Editing a minibinder against a Deinococcus response regulator

The target is a Deinococcus response regulator with a CheY-like receiver domain and a winged-helix DNA-binding domain.

Target sequence, possibly a single domain: MPPLGRVLVVDDEPQLLELLCLTLQINGYAVDAAPDGPRALALARTHTFDVAILDVVMSPWSGFDTAERLRELPQSPRILFLTGLHDQASTERGLELGEAYLTKPFRPAELLARLRAITAPSPDRSGRA

Starting binder: SEELRRKLSSHVAYLIDLFERGEMTRDEFEEDLRIIFRYYIEKNPDEPFDFEVEGKNYRVEITPDGDVRIYPIN

The predicted pose of the binder on its target:
Amino acid sequence: MPPLGRVLVVDDEPQLLELLCLTLQINGYAVDAAPDGPRALALARTHTFDVAILDVVMSPWSGFDTAERLRELPQSPRILFLTGLHDQASTERGLELGEAYLTKPFRPAELLARLRAITAPSPDRSGRA
Amino acid sequence: SEELRRKLSSHVAYLIDLFERGEMTRDEFEEDLRIIFRYYIEKNPDEPFDFEVEGKNYRVEITPDGDVRIYPIN
Repeated sequence: MPPLGRVLVVDDEPQLLELLCLTLQINGYAVDAAPDGPRALALARTHTFDVAILDVVMSPWSGFDTAERLRELPQSPRILFLTGLHDQASTERGLELGEAYLTKPFRPAELLARLRAITAPSPDRSGRA
Repeated sequence: SEELRRKLSSHVAYLIDLFERGEMTRDEFEEDLRIIFRYYIEKNPDEPFDFEVEGKNYRVEITPDGDVRIYPIN
């Protein structure tokens, strides 16, 4: 059975990354994981992802820097941020770069609802280039 | 396997912590538990999983029709 979508998860906390991957896999997504932006970009150059889930506070690249680089790809993923950084400026920056900005701690049900909204076929999103 | 059970125990502990800090309702907690235990059941259909929250013990099992069941034990 084909996956609902292919998701790239980027977070430098190994236990959280594992939990995110398990949650997505059991809910029908194909998942690849990266601990940082450079490895995320390397994966996205060799695989097409429908969505990238990015932490913001990472090094050497922040999630915002990572999102900017991912968006330059020919078949760029849609961006969902999942982060502990919740101030207004960060949230506004995230929504300029991505579809959603969720705060940690993550809830499986909330994350999955946002993924379904991003990956569902929708006429109201067909006008975006 | 013991690695899968350890990972699920970590995930359950994460959700318990959120619930006990008041960051999710009981309905949200139960929903999220069912999501993660569906994965466990698919990999280990004959191995029940026990956990403790708010001083009470619970067991997770699969029903004969494939549903995830969570119930208290003493």

All structures and effects on binding are a prediction model's presumably reasonable guesses, not measurements.

Design 1 is K7R+E28W. In terms of predicted binding, it is a step backward from the start, which remains the working design. Binder Lys7 forms a salt bridge with target Glu18 and touches Leu22, while binder Glu28 pairs with target Arg107. Arginine keeps its position's charge and tryptophan does not, but the variant cannot be placed reliably, so the cause is uncertain.

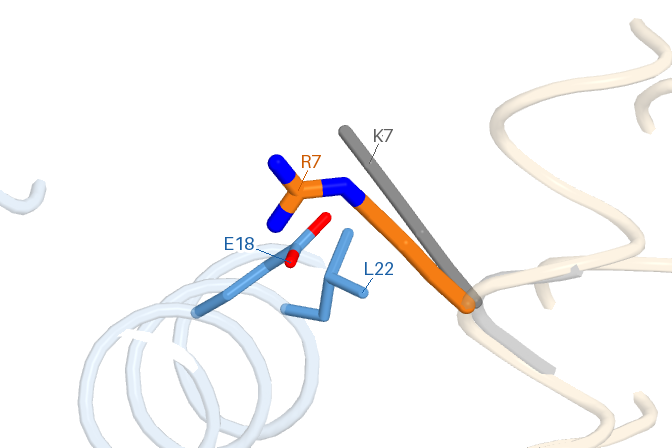
K7R overlaid on the earlier pose, with the old side chain gray, the new one orange and target Glu18 and Leu22 blue. Throughout, dashed lines are the polar contacts of just the one model drawn; some don't hold up in repeat predictions, and the text doesn't count them.

For design 2, E23Y+Y39P, predicted affinity rises. In the binder's loop, Glu23 only grazes target Pro105, whereas Tyr23 rests against it, plausibly because aromatic rings suit proline. Binder Pro39, in helix 2, keeps tyrosine's contact with target Ile26, and binder Arg6 gains a salt bridge to target Glu18. Either edit could be responsible, and both carry forward.

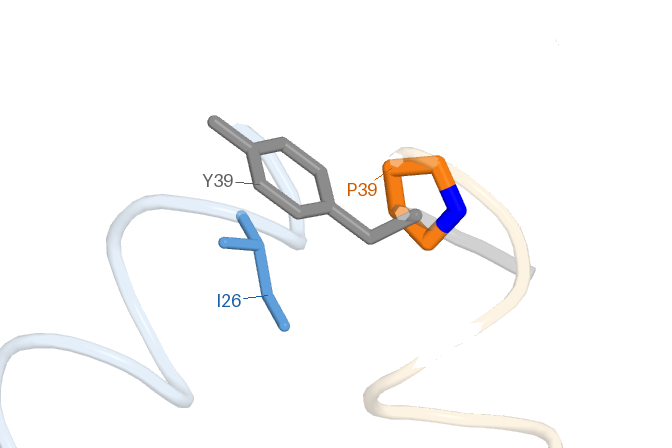
Y39P beside target Ile26, with the old binder overlaid on the new pose.

The computed affinity of design 3, Y14R+Y23E, sinks far below that of the working design. Binder Tyr14, in helix 1, lies against target Leu19 and Phe106 and hydrogen-bonds to the Phe106 backbone. Arginine probably suits this nonpolar patch poorly, and the reversion removes the ring beside target Pro105. No dependable pose emerges, and both edits are dropped.

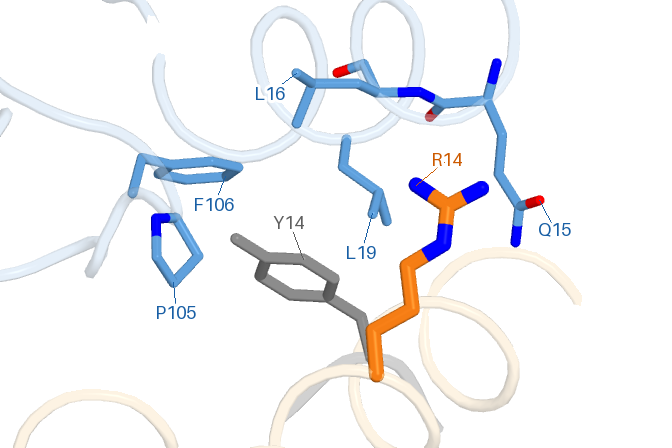
Y14R overlaid on the earlier pose near target Leu19, Pro105 and Phe106.

Quick pass on design 4, H11M+R69K: predicted to help binding. Binder Met11 keeps histidine's contact with target Leu19 but gives up its packing and hydrogen bond with Thr23. Binder Ile36 gains contacts with target Thr23 and Pro108. A flexible nonpolar side chain may fit better here, though binder position 69, in strand 3 and without steady target contact, changes too. Both edits are kept.

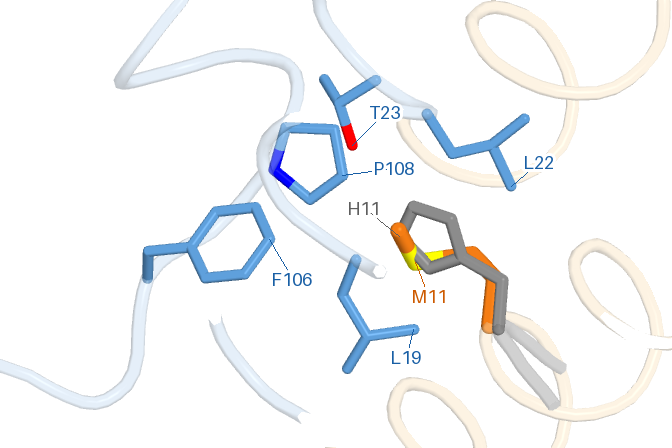
H11M among target Leu19, Leu22, Thr23 and Phe106.

With E28D+D32N, design 5, the modelled complex seems more loosely bound. Glu28 and Asp32 in binder helix 2 both form salt bridges with target Arg107. The shorter Asp28 loses contact, and neutral Asn32 keeps only the hydrogen bond to the target's Ala109 backbone. Binder Glu31 also lets go of that arginine. Neither edit is kept.

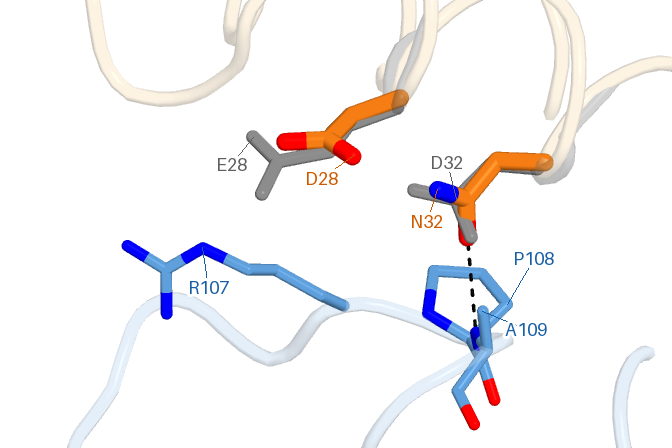
E28D+D32N beside target Arg107, Pro108 and Ala109.

In terms of predicted binding, design 6, D32N+Y40F, is neither a gain nor a loss. Binder Asn32 touches target Ala109 and keeps the backbone hydrogen bond, while binder Phe40 loses tyrosine's faint contact with target Ile26. The salt bridges to target Arg107 vanish here too, so their loss alone hardly explains design 5. The working design stands.

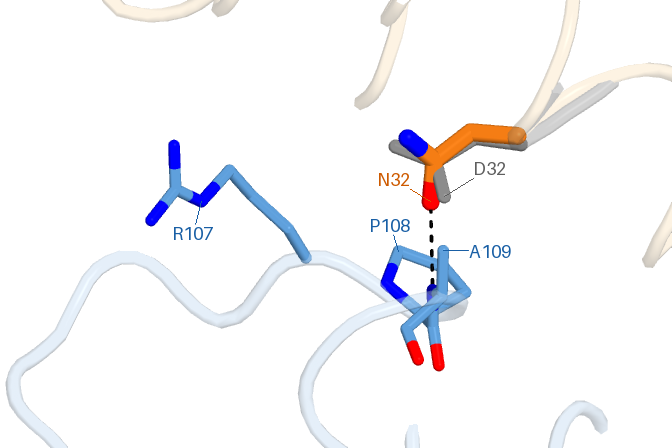
D32N beside target Arg107, Pro108 and Ala109.

For design 7, L18I+I35D, expected affinity falls sharply. Binder Ile18, in helix 1, touches target Pro105 as leucine does. In helix 2, binder Ile35 sits against target Ala109, which aspartate scarcely reaches. A charge facing that nonpolar spot may be costly, although isoleucine's branching could also matter. Both edits are discarded.

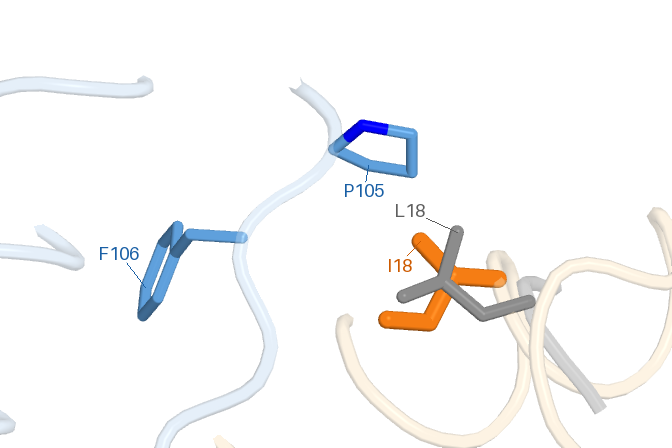
L18I beside target Pro105 and Phe106.

The computed affinity of design 8, L8F+D32W, drops far below that of the working design. Binder Leu8 only brushes target Leu22 and Ile26, while binder Asp32 nestles against target Arg107, Pro108 and the Ala109 backbone. Large rings may not fit, but there is no trustworthy pose to check. Neither edit stays.

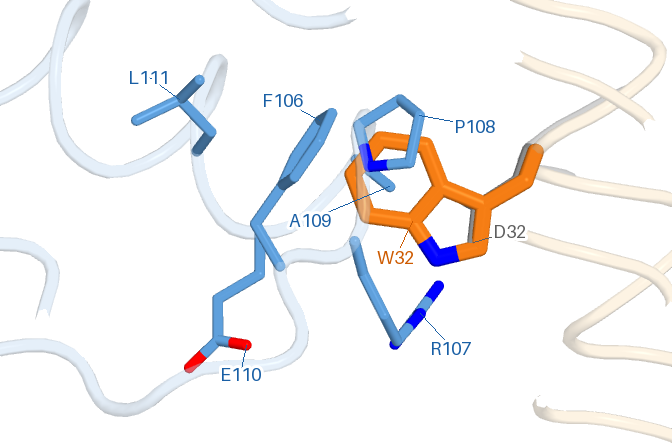
D32W overlaid on the earlier pose near target Arg107, Pro108 and Ala109.

Quick pass on design 9, M11F+Y14V: predicted to hurt binding badly. Binder Met11 and Tyr14 both cover target Leu19. Phenylalanine is stiffer than methionine, and valine lacks tyrosine's reach and hydroxyl for engaging target Phe106. The binder's placement becomes uncertain, as in design 3, which also removes Tyr14. The pair is dropped.

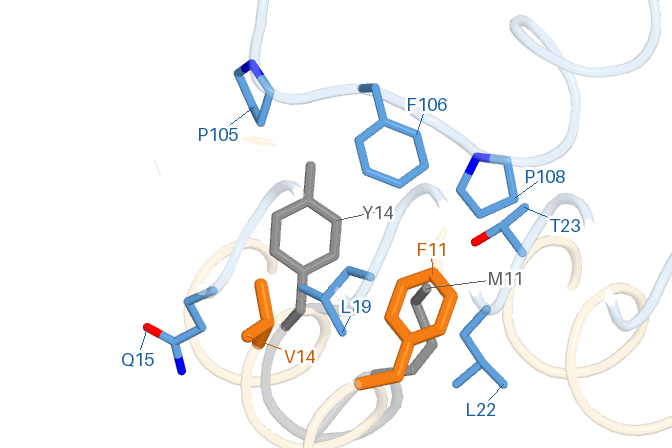
M11F+Y14V near target Leu19, Leu22 and Phe106.

With L8F+D32Y, design 10, the modelled complex seems much more loosely bound. Again a ring replaces the binder's small aspartate beside the target's Ala109 backbone, and no reliable pose results. Crowding is plausible, but designs 8 and 10 share L8F, which could equally be responsible. The working design is unchanged.

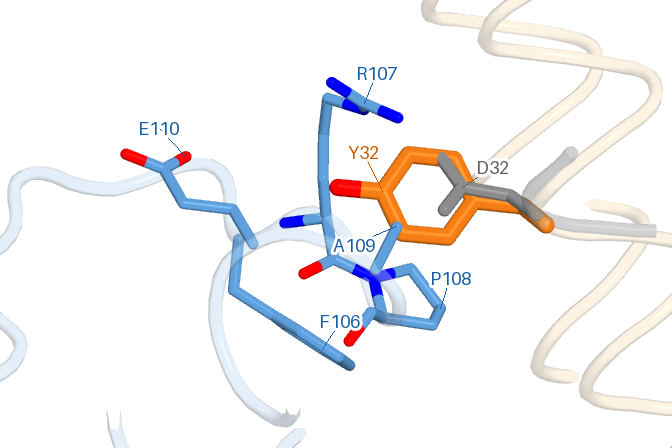
D32Y overlaid on the earlier pose near target Arg107, Pro108 and Ala109.

In terms of predicted binding, design 11, L15F+L18P, is a long step backward. Binder Leu15 touches target Pro108, and phenylalanine adds target Leu19 and Phe106. Binder Pro18 still meets target Pro105, but binder Tyr23 no longer does. The contacts do not explain so large a loss; proline, lacking a backbone NH, may distort helix 1. Both edits are discarded.

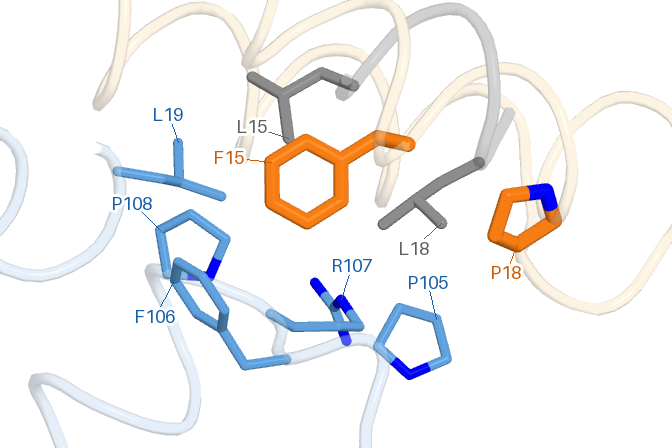
L15F+L18P near target Leu19, Pro105, Phe106 and Pro108.

For design 12, K7Y+D32V, expected affinity falls steeply. Tyrosine removes binder Lys7's positive charge beside target Glu18, and valine cannot reproduce binder Asp32's salt bridge or side-chain hydrogen bond. Either could matter, and the pose is too uncertain to say more. Neither is kept.

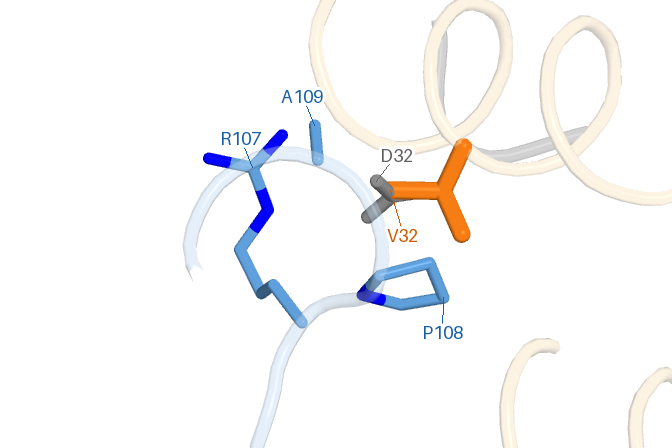
D32V overlaid on the earlier pose near target Arg107, Pro108 and Ala109.

The computed affinity of design 13, K7A+D32N, sinks below that of the working design. Binder Ala7 keeps target Leu22 but loses Glu18, and binder Met11 shifts from target Leu19 to Thr23 and Ile26. Binder Asn32 again holds target Ala109 without Arg107. Since design 6 tolerates D32N, K7A is the likelier cause. Both are dropped.

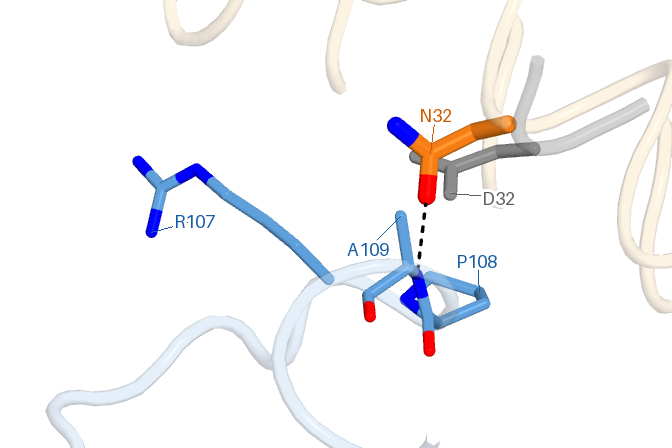
D32N near target Arg107, Pro108 and Ala109.

Quick pass on design 14, S10V+L18Y: predicted to hurt binding greatly. Binder Val10 settles against target Leu19, which serine only skims, and binder Tyr18 retains target Pro105. Binder Glu31 loses target Ala109, which scarcely explains the drop. Tyrosine's bulk or valine's weak preference for helices may contribute. The working design stands.

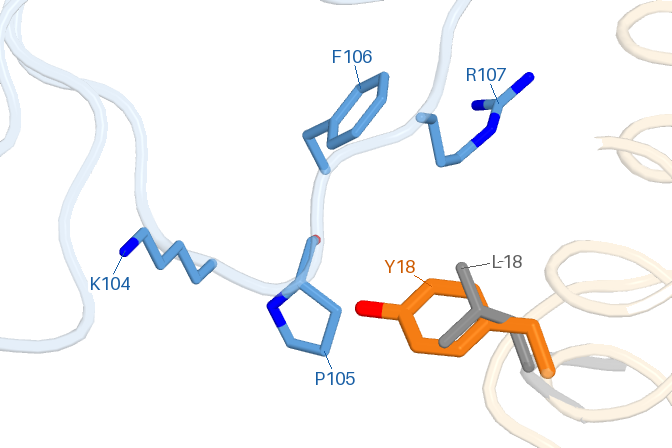
L18Y near target Lys104, Pro105, Phe106 and Arg107.

With L18M+I41L, design 15, the modelled complex seems far more tightly bound. Where binder Leu18 touches only target Pro105, methionine also reaches Phe106 and Arg107. Binder Met11 adds target Leu22 and Phe106, and binder Tyr14 adds target Leu16. An unbranched, flexible chain may follow this target loop better than leucine, isoleucine, proline or tyrosine. Binder position 41, in helix 2, has no lasting target contact but could act through the fold. Both edits carry forward.

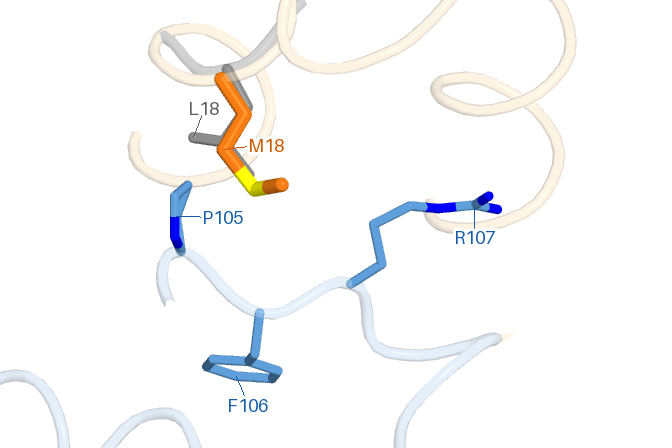
L18M beside target Pro105, Phe106 and Arg107.

In terms of predicted binding, design 16, S10N+D50E, is level with the working design. Binder Asn10 turns serine's slight contact with target Glu18 into a hydrogen bond, perhaps merely replacing one to water. Binder position 50, in strand 1, stays off the interface. Neither edit is adopted.

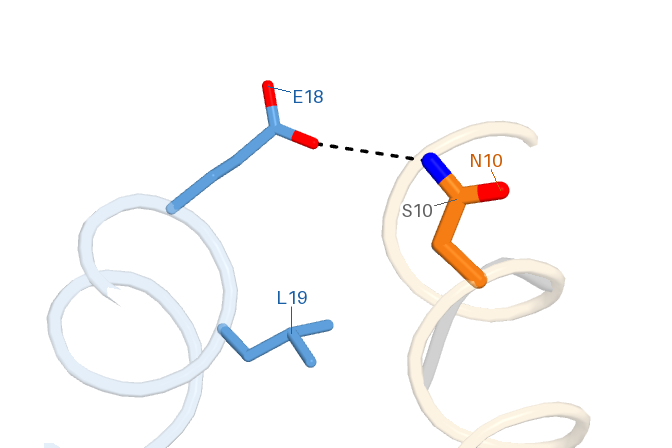
S10N beside target Glu18 and Leu19.

For design 17, F51L+E54K, predicted affinity falls. Binder positions 51, in strand 1, and 54, in a loop, hold no stable target contact before or after, and binder Ile35 even gains a backbone hydrogen bond to target Asn27. The contacts leave the loss unexplained, though an effect on the fold is possible. Both edits are dropped.

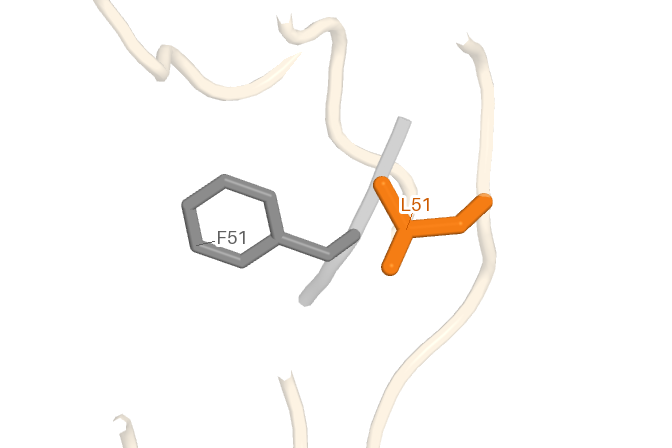
F51L with the old binder overlaid on the new pose and no target residue close enough to draw.

The best overall is design 15, which carries H11M+L18M+E23Y+Y39P+I41L+R69K and is predicted to bind far better than the start, with a confidently modelled interface.

Final binder: SEELRRKLSSMVAYLIDMFERGYMTRDEFEEDLRIIFRPYLEKNPDEPFDFEVEGKNYRVEITPDGDVKIYPIN

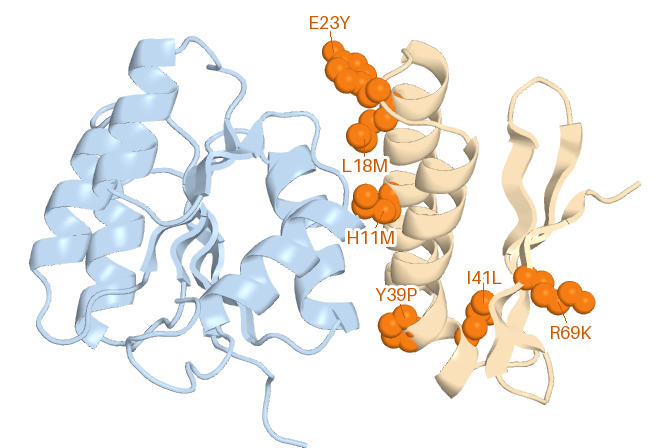
The final complex, with the target pale blue, the binder pale orange and side chains that differ from the start as orange spheres.

The predictions favor a nonpolar face on binder helix 1, covering target Leu19, Leu22 and the stretch from Pro105 to Pro108. That means flexible methionines at binder positions 11 and 18, leucine at 15, and tyrosine at 14 to hydrogen-bond with the target's Phe106 backbone. Around this face, binder Arg6 and Lys7 meet target Glu18, and binder Tyr23 meets target Pro105.

On binder helix 2, they favor a small polar residue at 32 that bonds to the target's Ala109 backbone, and nonpolar residues at 35, 36 and 39. Binder Glu28, Glu31 and Asp32 pair with target Arg107, although one design holds level without those bridges.

They argue against replacing binder Tyr14, placing rings or valine at 32, rings at 18 or aspartate at 35, and shortening Lys7. Because every edit comes paired with another, each of these preferences remains an inference.